Minibinder variants against a Desulfobulbus flagellar FlbD family protein

Target sequence: MIKLTRINHSEFYLNPDLIKGIEQTPDTIITLINGDHVLVREKAEEIIDKIIDFRVRVIHQSRQDVTL

Starting binder sequence: GPASEPFALALPVPGIVIAQVARGRIRVFMARSRRDMRRIVRDFIRENPALRDEFREKRRRYGDDLPANIAAFRRFRRRRQQ

Structure prediction before any mutation:
Amino acid sequence: MIKLTRINHSEFYLNPDLIKGIEQTPDTIITLINGDHVLVREKAEEIIDKIIDFRVRVIHQSRQDVTL
Amino acid sequence: GPASEPFALALPVPGIVIAQVARGRIRVFMARSRRDMRRIVRDFIRENPALRDEFREKRRRYGDDLPANIAAFRRFRRRRQQ
């Protein structure tokens, strides 16, 4: 899940696997796989960075030994 | 200049194709498979032939190396913030 902010400043969490695409012109619109659109305050590059951070954490957790 | 510079990056599995096609306009496509990524990239390059050489160079240089592709994206992001 990544945390995003709607135009009205309310926060929500989104599973990035549900994202079909992102367009910024200049408003940032997320298109979901079900066809819904979500207008958010974050810039497209920030959203991508959040997705990268989320997926890197998942990869490390799946490969991480419990031993330190 | 940063306004018209093309940029294309494919982040491996699950795939992200990010592109800047015009000043201040960014499009991001989320590929769900390697086949889907190849189709998205092919269609995007067909619309934007000027990006073909840059995309091929990034694929040659970084391939599917996730840390290298992330570093390339973060360098691109930093340049835009200047």

The site on this FlbD family protein combined a strand edge, target K20 to Q24, with a helix carrying hydrophobic target I48, I51 and I52 beside acidic target E45, D49 and D53. The 82-residue binder paired its third strand with that edge through the backbones of I26, V28 and M30, and laid its third helix against the target helix. All structures and binding outcomes here were computed, and none was measured.

Residues belong to the binder unless marked as the target's. Each round altered the parent sequence, meaning the best design up to that point, and was compared with it.

1. R25→S, in the third strand, was predicted to boost binding greatly. Arginine had rested against target T25, whereas serine only brushed target Q24 and T25. Elsewhere, I16 met target I48 and I26 left target E45. The smaller side chain may have let the strands settle better, though the contacts did not clearly explain so large a gain. S25 was carried forward.

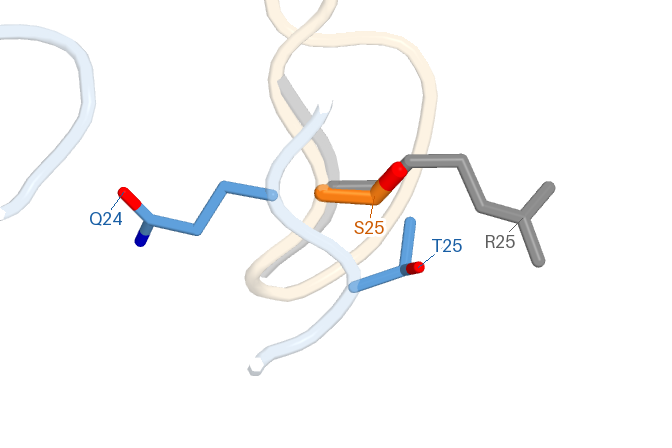
R25→S near target Q24 and T25, with the old side chain gray, the new one orange and target residues blue. Dashes in these pictures mark polar contacts in a single prediction; only those that persist from model to model count as bonds in the text.

2. M30→R was predicted to diminish binding sharply. In the parent sequence, this third-strand methionine lay against target I19, K20 and I51. Arginine kept the strand pairing and hydrogen-bonded to the backbone of target D17, but lost target I19 and I51 and brought its positive charge close to target R55. P14 also lost its backbone hydrogen bond to target R55. Poorer hydrophobic packing and repulsion probably both contributed.

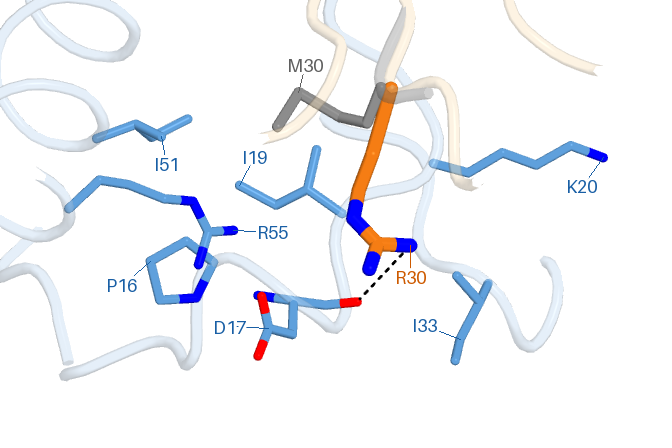
M30→R with target D17, I19, K20, I51 and R55.

3. L11→H, in the first strand, greatly diminished predicted binding. Leucine had packed against target I52, while histidine found no lasting partner, and P14 stopped packing against target R55. A polar ring was probably a poor neighbor for this aliphatic patch.

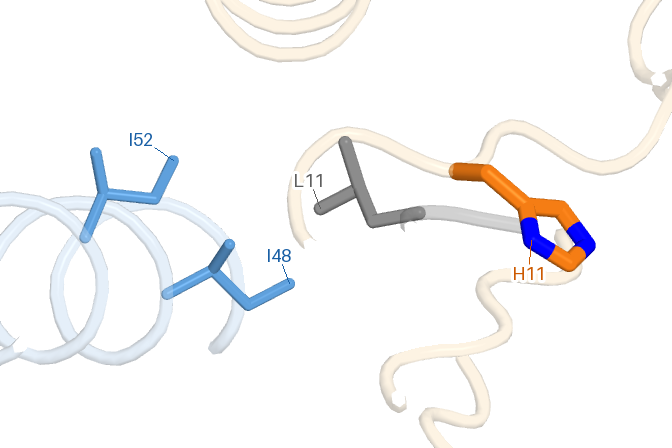
L11→H beside target I48 and I52.

4. M30→I was predicted to diminish binding severely. Isoleucine preserved the backbone hydrogen bonding and the packing against target I19 and K20, but no longer reached target I51. Hydrophobicity alone seemed insufficient without methionine's long, unbranched chain.

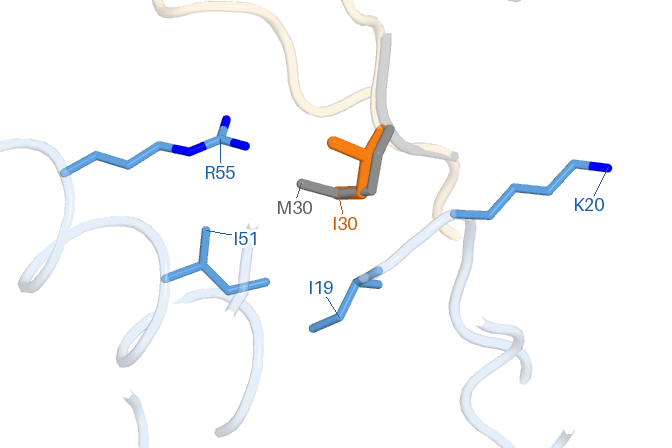
M30→I among target I19, K20, I51 and R55.

5. With M30→L, binding was predicted to diminish. Leucine retained the strand pairing and target I19 but gave up packing against target K20 and I51. I16 shifted from target I48 to target I51, which may have made the loss milder than with isoleucine.

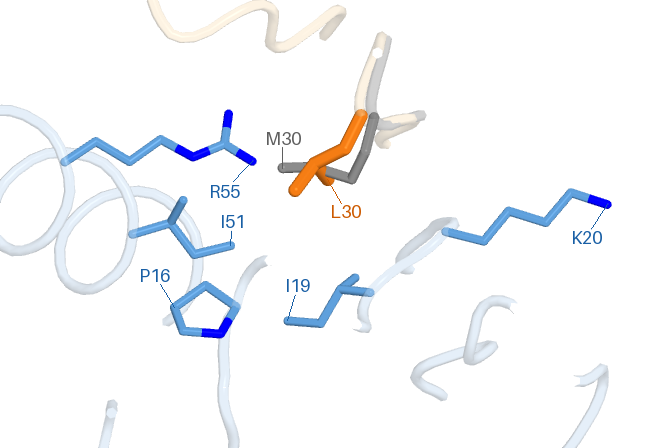
M30→L with target P16, I19, K20, I51 and R55.

6. P14→Y, a loop change, was predicted to diminish binding. The backbone hydrogen bond to target R55 survived, while side-chain packing moved from target R55 to target I52. That exchange did not itself explain the loss; the bulky ring may have fitted the loop poorly.

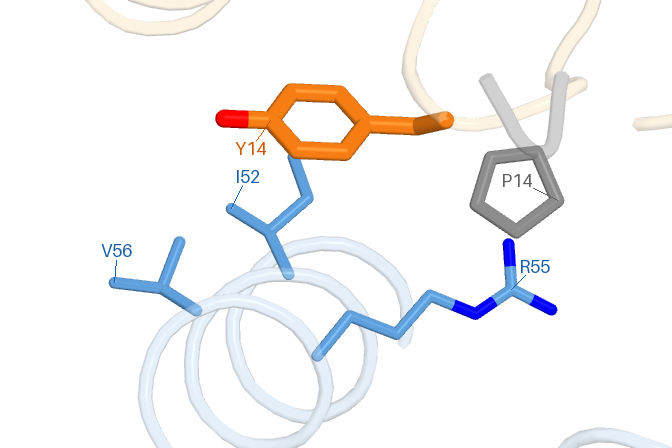
P14→Y near target I52, R55 and V56.

7. L11→V was predicted to diminish binding by a wide margin. Like histidine, valine failed to hold the contact with target I52. Since valine is nonpolar but shorter than leucine, the result suggested that reach mattered here.

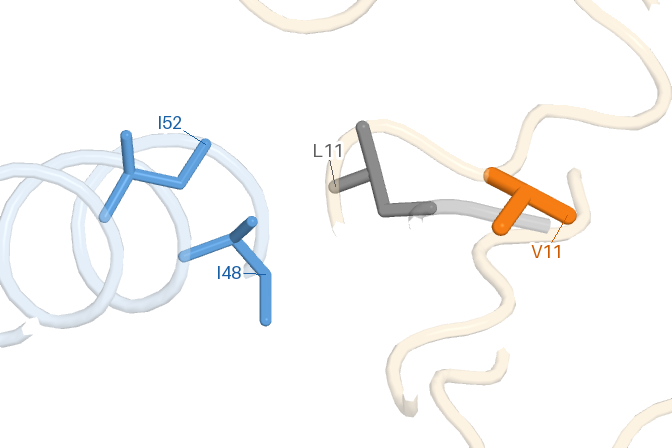
L11→V beside target I48 and I52.

8. I26→F, in the third strand, strongly diminished predicted binding. Phenylalanine stayed paired with target Q24 and extended its packing from target A44 to include target E45 and I48. However, I16 lost its packing against target I48, as did R80 against target E45. The ring may have gained its contacts by crowding out its neighbors.

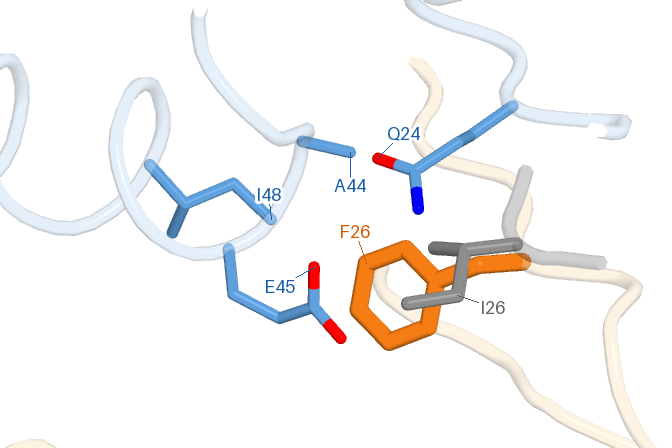
I26→F with target Q24, A44, E45 and I48.

9. M30→Y + R32→L + R77→V was predicted to diminish binding greatly. The changes replaced the methionine that reached target I51, a loop arginine that grazed target I33, and a helix arginine salt-bridged to target D49. The resulting complex could not be modelled reliably, so its contacts were unknown, and no single change could be blamed.

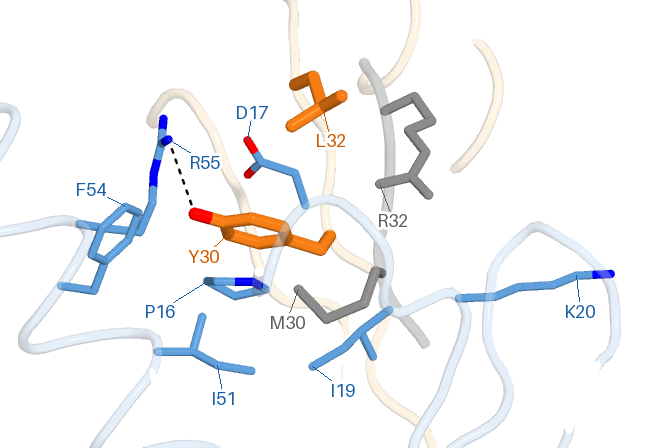
M30→Y + R32→L near target D17, I19, K20, I51, F54 and R55.

10. F29→R was predicted to boost binding. This third-strand phenylalanine had only skimmed target K20 and G21, whereas arginine formed a salt bridge with target E23, although I16 lost its packing against target I48. Strand side chains alternate sides, so position 29 probably faced away from the hydrophobic patch, where a complementary charge was more useful than a ring. R29 joined the parent sequence.

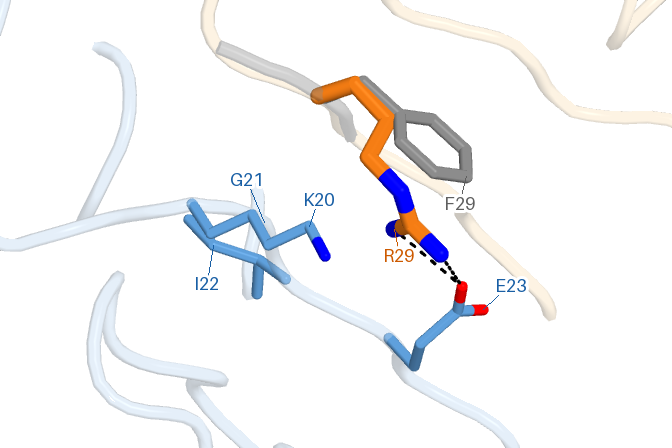
F29→R alongside target K20, G21, I22 and E23.

11. V28→L was predicted to diminish binding steeply. Both residues paired with the backbone of target I22 and packed against target I22 and I48, so the contacts offered no explanation. Valine's smaller size and preference for strands may have suited the middle of the paired segment.

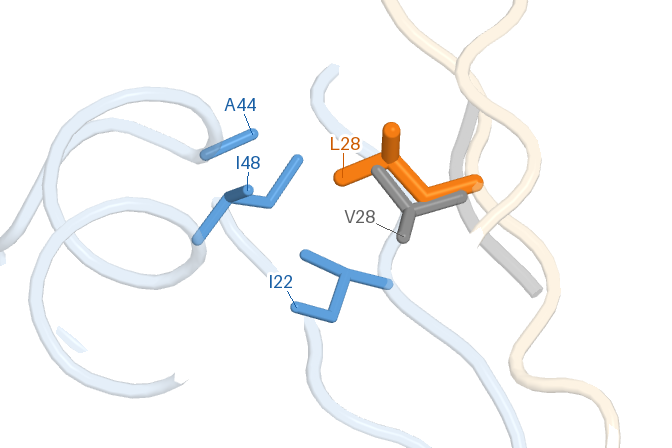
V28→L with target I22, A44 and I48.

12. A22→R left predicted binding about the same. Neither residue at this loop position engaged the target steadily, and a new hydrogen bond from R32 to the backbone of target I19 brought no evident benefit. The parent sequence kept A22.

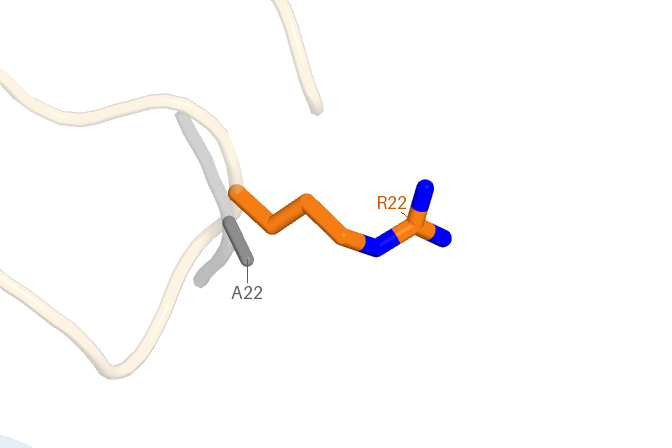
A22→R, with no target residue close enough to be drawn.

13. R74→A, in the third helix, was predicted to diminish binding heavily. Alanine erased the salt bridges to target D49 and D53, and R77 lost contact with target E46. New packing between F76 and target E45 apparently could not replace the charge pairing.

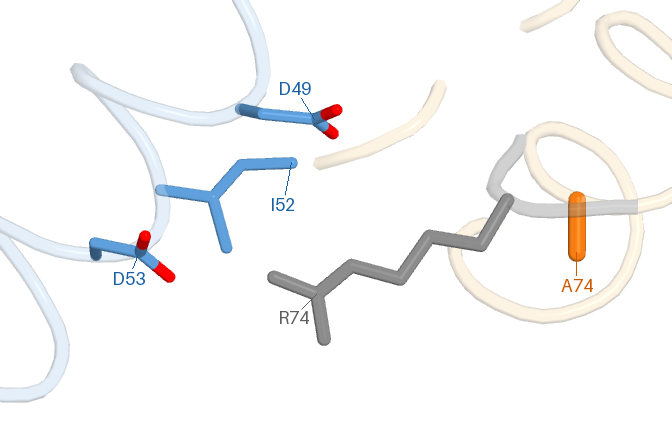
R74→A near target D49, I52 and D53.

14. V21→D, in the second strand, was predicted to boost binding. Neither valine nor aspartate made a persistent target contact, and R27 lost a salt bridge with target E23, so the contacts left the gain unexplained. D21 was carried forward.

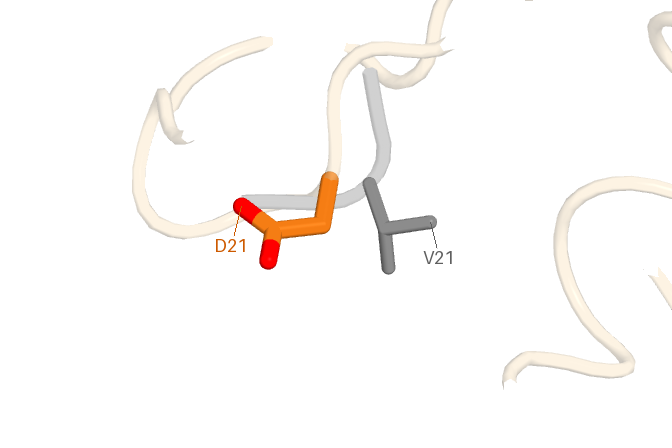
V21→D, with no target residue near enough to appear.

15. With L11→F, predicted binding was essentially unchanged. Phenylalanine packed against target I52 as leucine had, consistent with room for a larger hydrophobic side chain but no reward for it. L11 stayed.

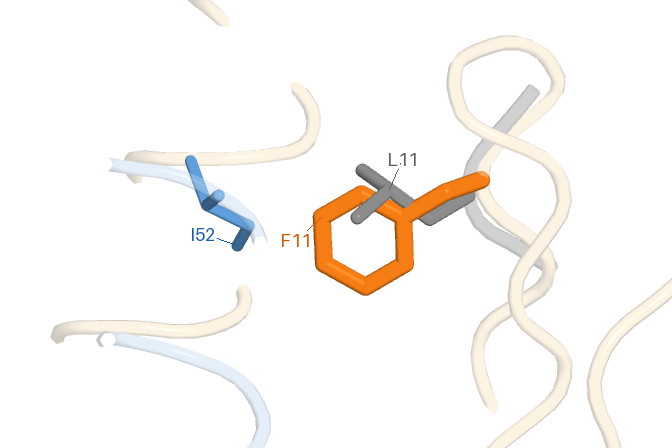
L11→F beside target I52.

16. F73→R was predicted to diminish binding drastically. From the third helix, phenylalanine had covered target E45, I48, D49 and I52. Arginine kept target I52 and formed a salt bridge with target D49, but R74 lost its own bridge to that residue. The change apparently sacrificed broad packing merely to compete for an acid that already had a partner.

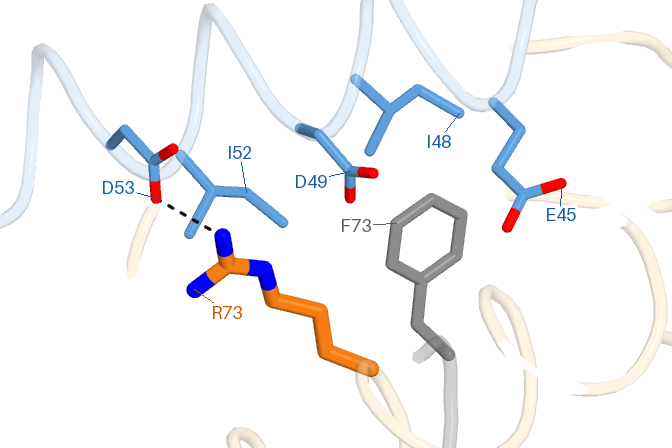
F73→R with target E45, I48, D49, I52 and D53.

17. I16→L, in the second strand, made no appreciable difference to predicted binding. Isoleucine lightly touched target I48 and I51, and leucine did likewise while also grazing target I52. Both seemed peripheral, and I16 was retained.

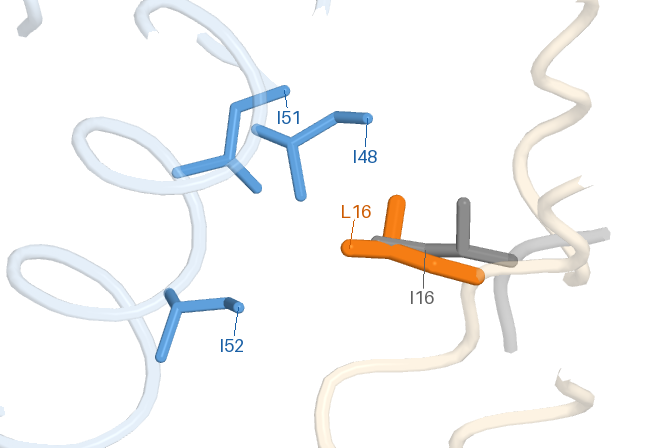
I16→L near target I48, I51 and I52.

18. L11→I + P14→L + F76→W was predicted to boost binding. I11 only brushed target I52, but L14 packed against it and made a backbone hydrogen bond to target R55, on which proline had rested. In the third helix, W76 lay against target E45, where phenylalanine had lacked a stable contact. L14 may have compensated for the looser I11, though no change was tested alone. All three entered the parent sequence.

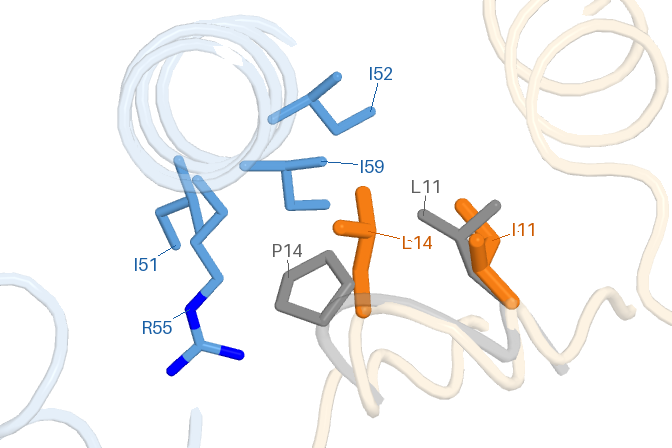
L11→I + P14→L with target I51, I52, R55 and I59.

19. R77→K was predicted to leave binding about level. Lysine preserved the third helix's salt bridge to target D49 and packing against target E45, while trading packing against target E46 for target D49. Either long, positive side chain seemed adequate, and R77 remained.

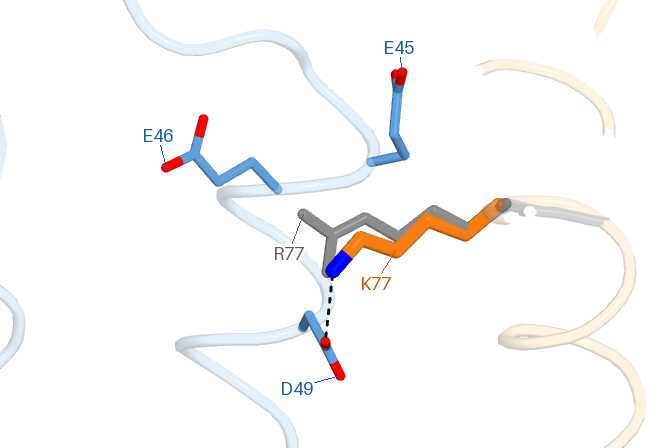
R77→K beside target E45, E46 and D49.

The best design came from round 18 and carried L11→I + P14→L + V21→D + R25→S + F29→R + F76→W. Together these changes were predicted to boost binding greatly over the start, and the interface was modelled with confidence.

Final binder sequence: GPASEPFALAIPVLGIVIAQDARGSIRVRMARSRRDMRRIVRDFIRENPALRDEFREKRRRYGDDLPANIAAFRRWRRRRQQ

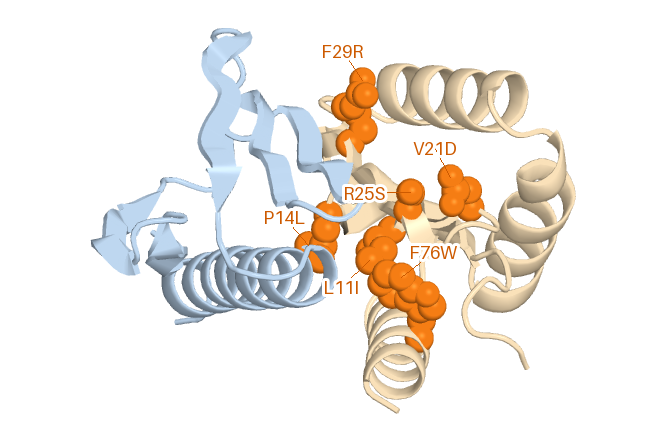
The whole final complex, with the target pale blue, the binder pale orange and side chains that differ from the start as orange spheres.

The predictions favored a binder strand paired with target K20, I22 and Q24 and carrying closely fitted hydrophobic side chains: isoleucine at 26, valine at 28 and a methionine at 30 long enough to reach target I51. Serine was preferred at 25 and arginine at 29, although R29 ended up against target K20 without its earlier salt bridge. Aspartate at 21 helped for reasons the contacts did not reveal.

Along the target helix, the predictions favored F73 over target I48 and I52, with further nonpolar cover for target I52 from I70 and position 11 or 14. Positive side chains matched the surrounding acids: R74 with target D49 and D53, arginine or lysine at 77 with target D49, and R80 with target E45. I11, L14 and W76 were supported only as a set. The changes to avoid were extra bulk at 26 or 28, branching or positive charge at 30, histidine or valine at 11, tyrosine at 14, arginine at 73 and removal of the charge at 74.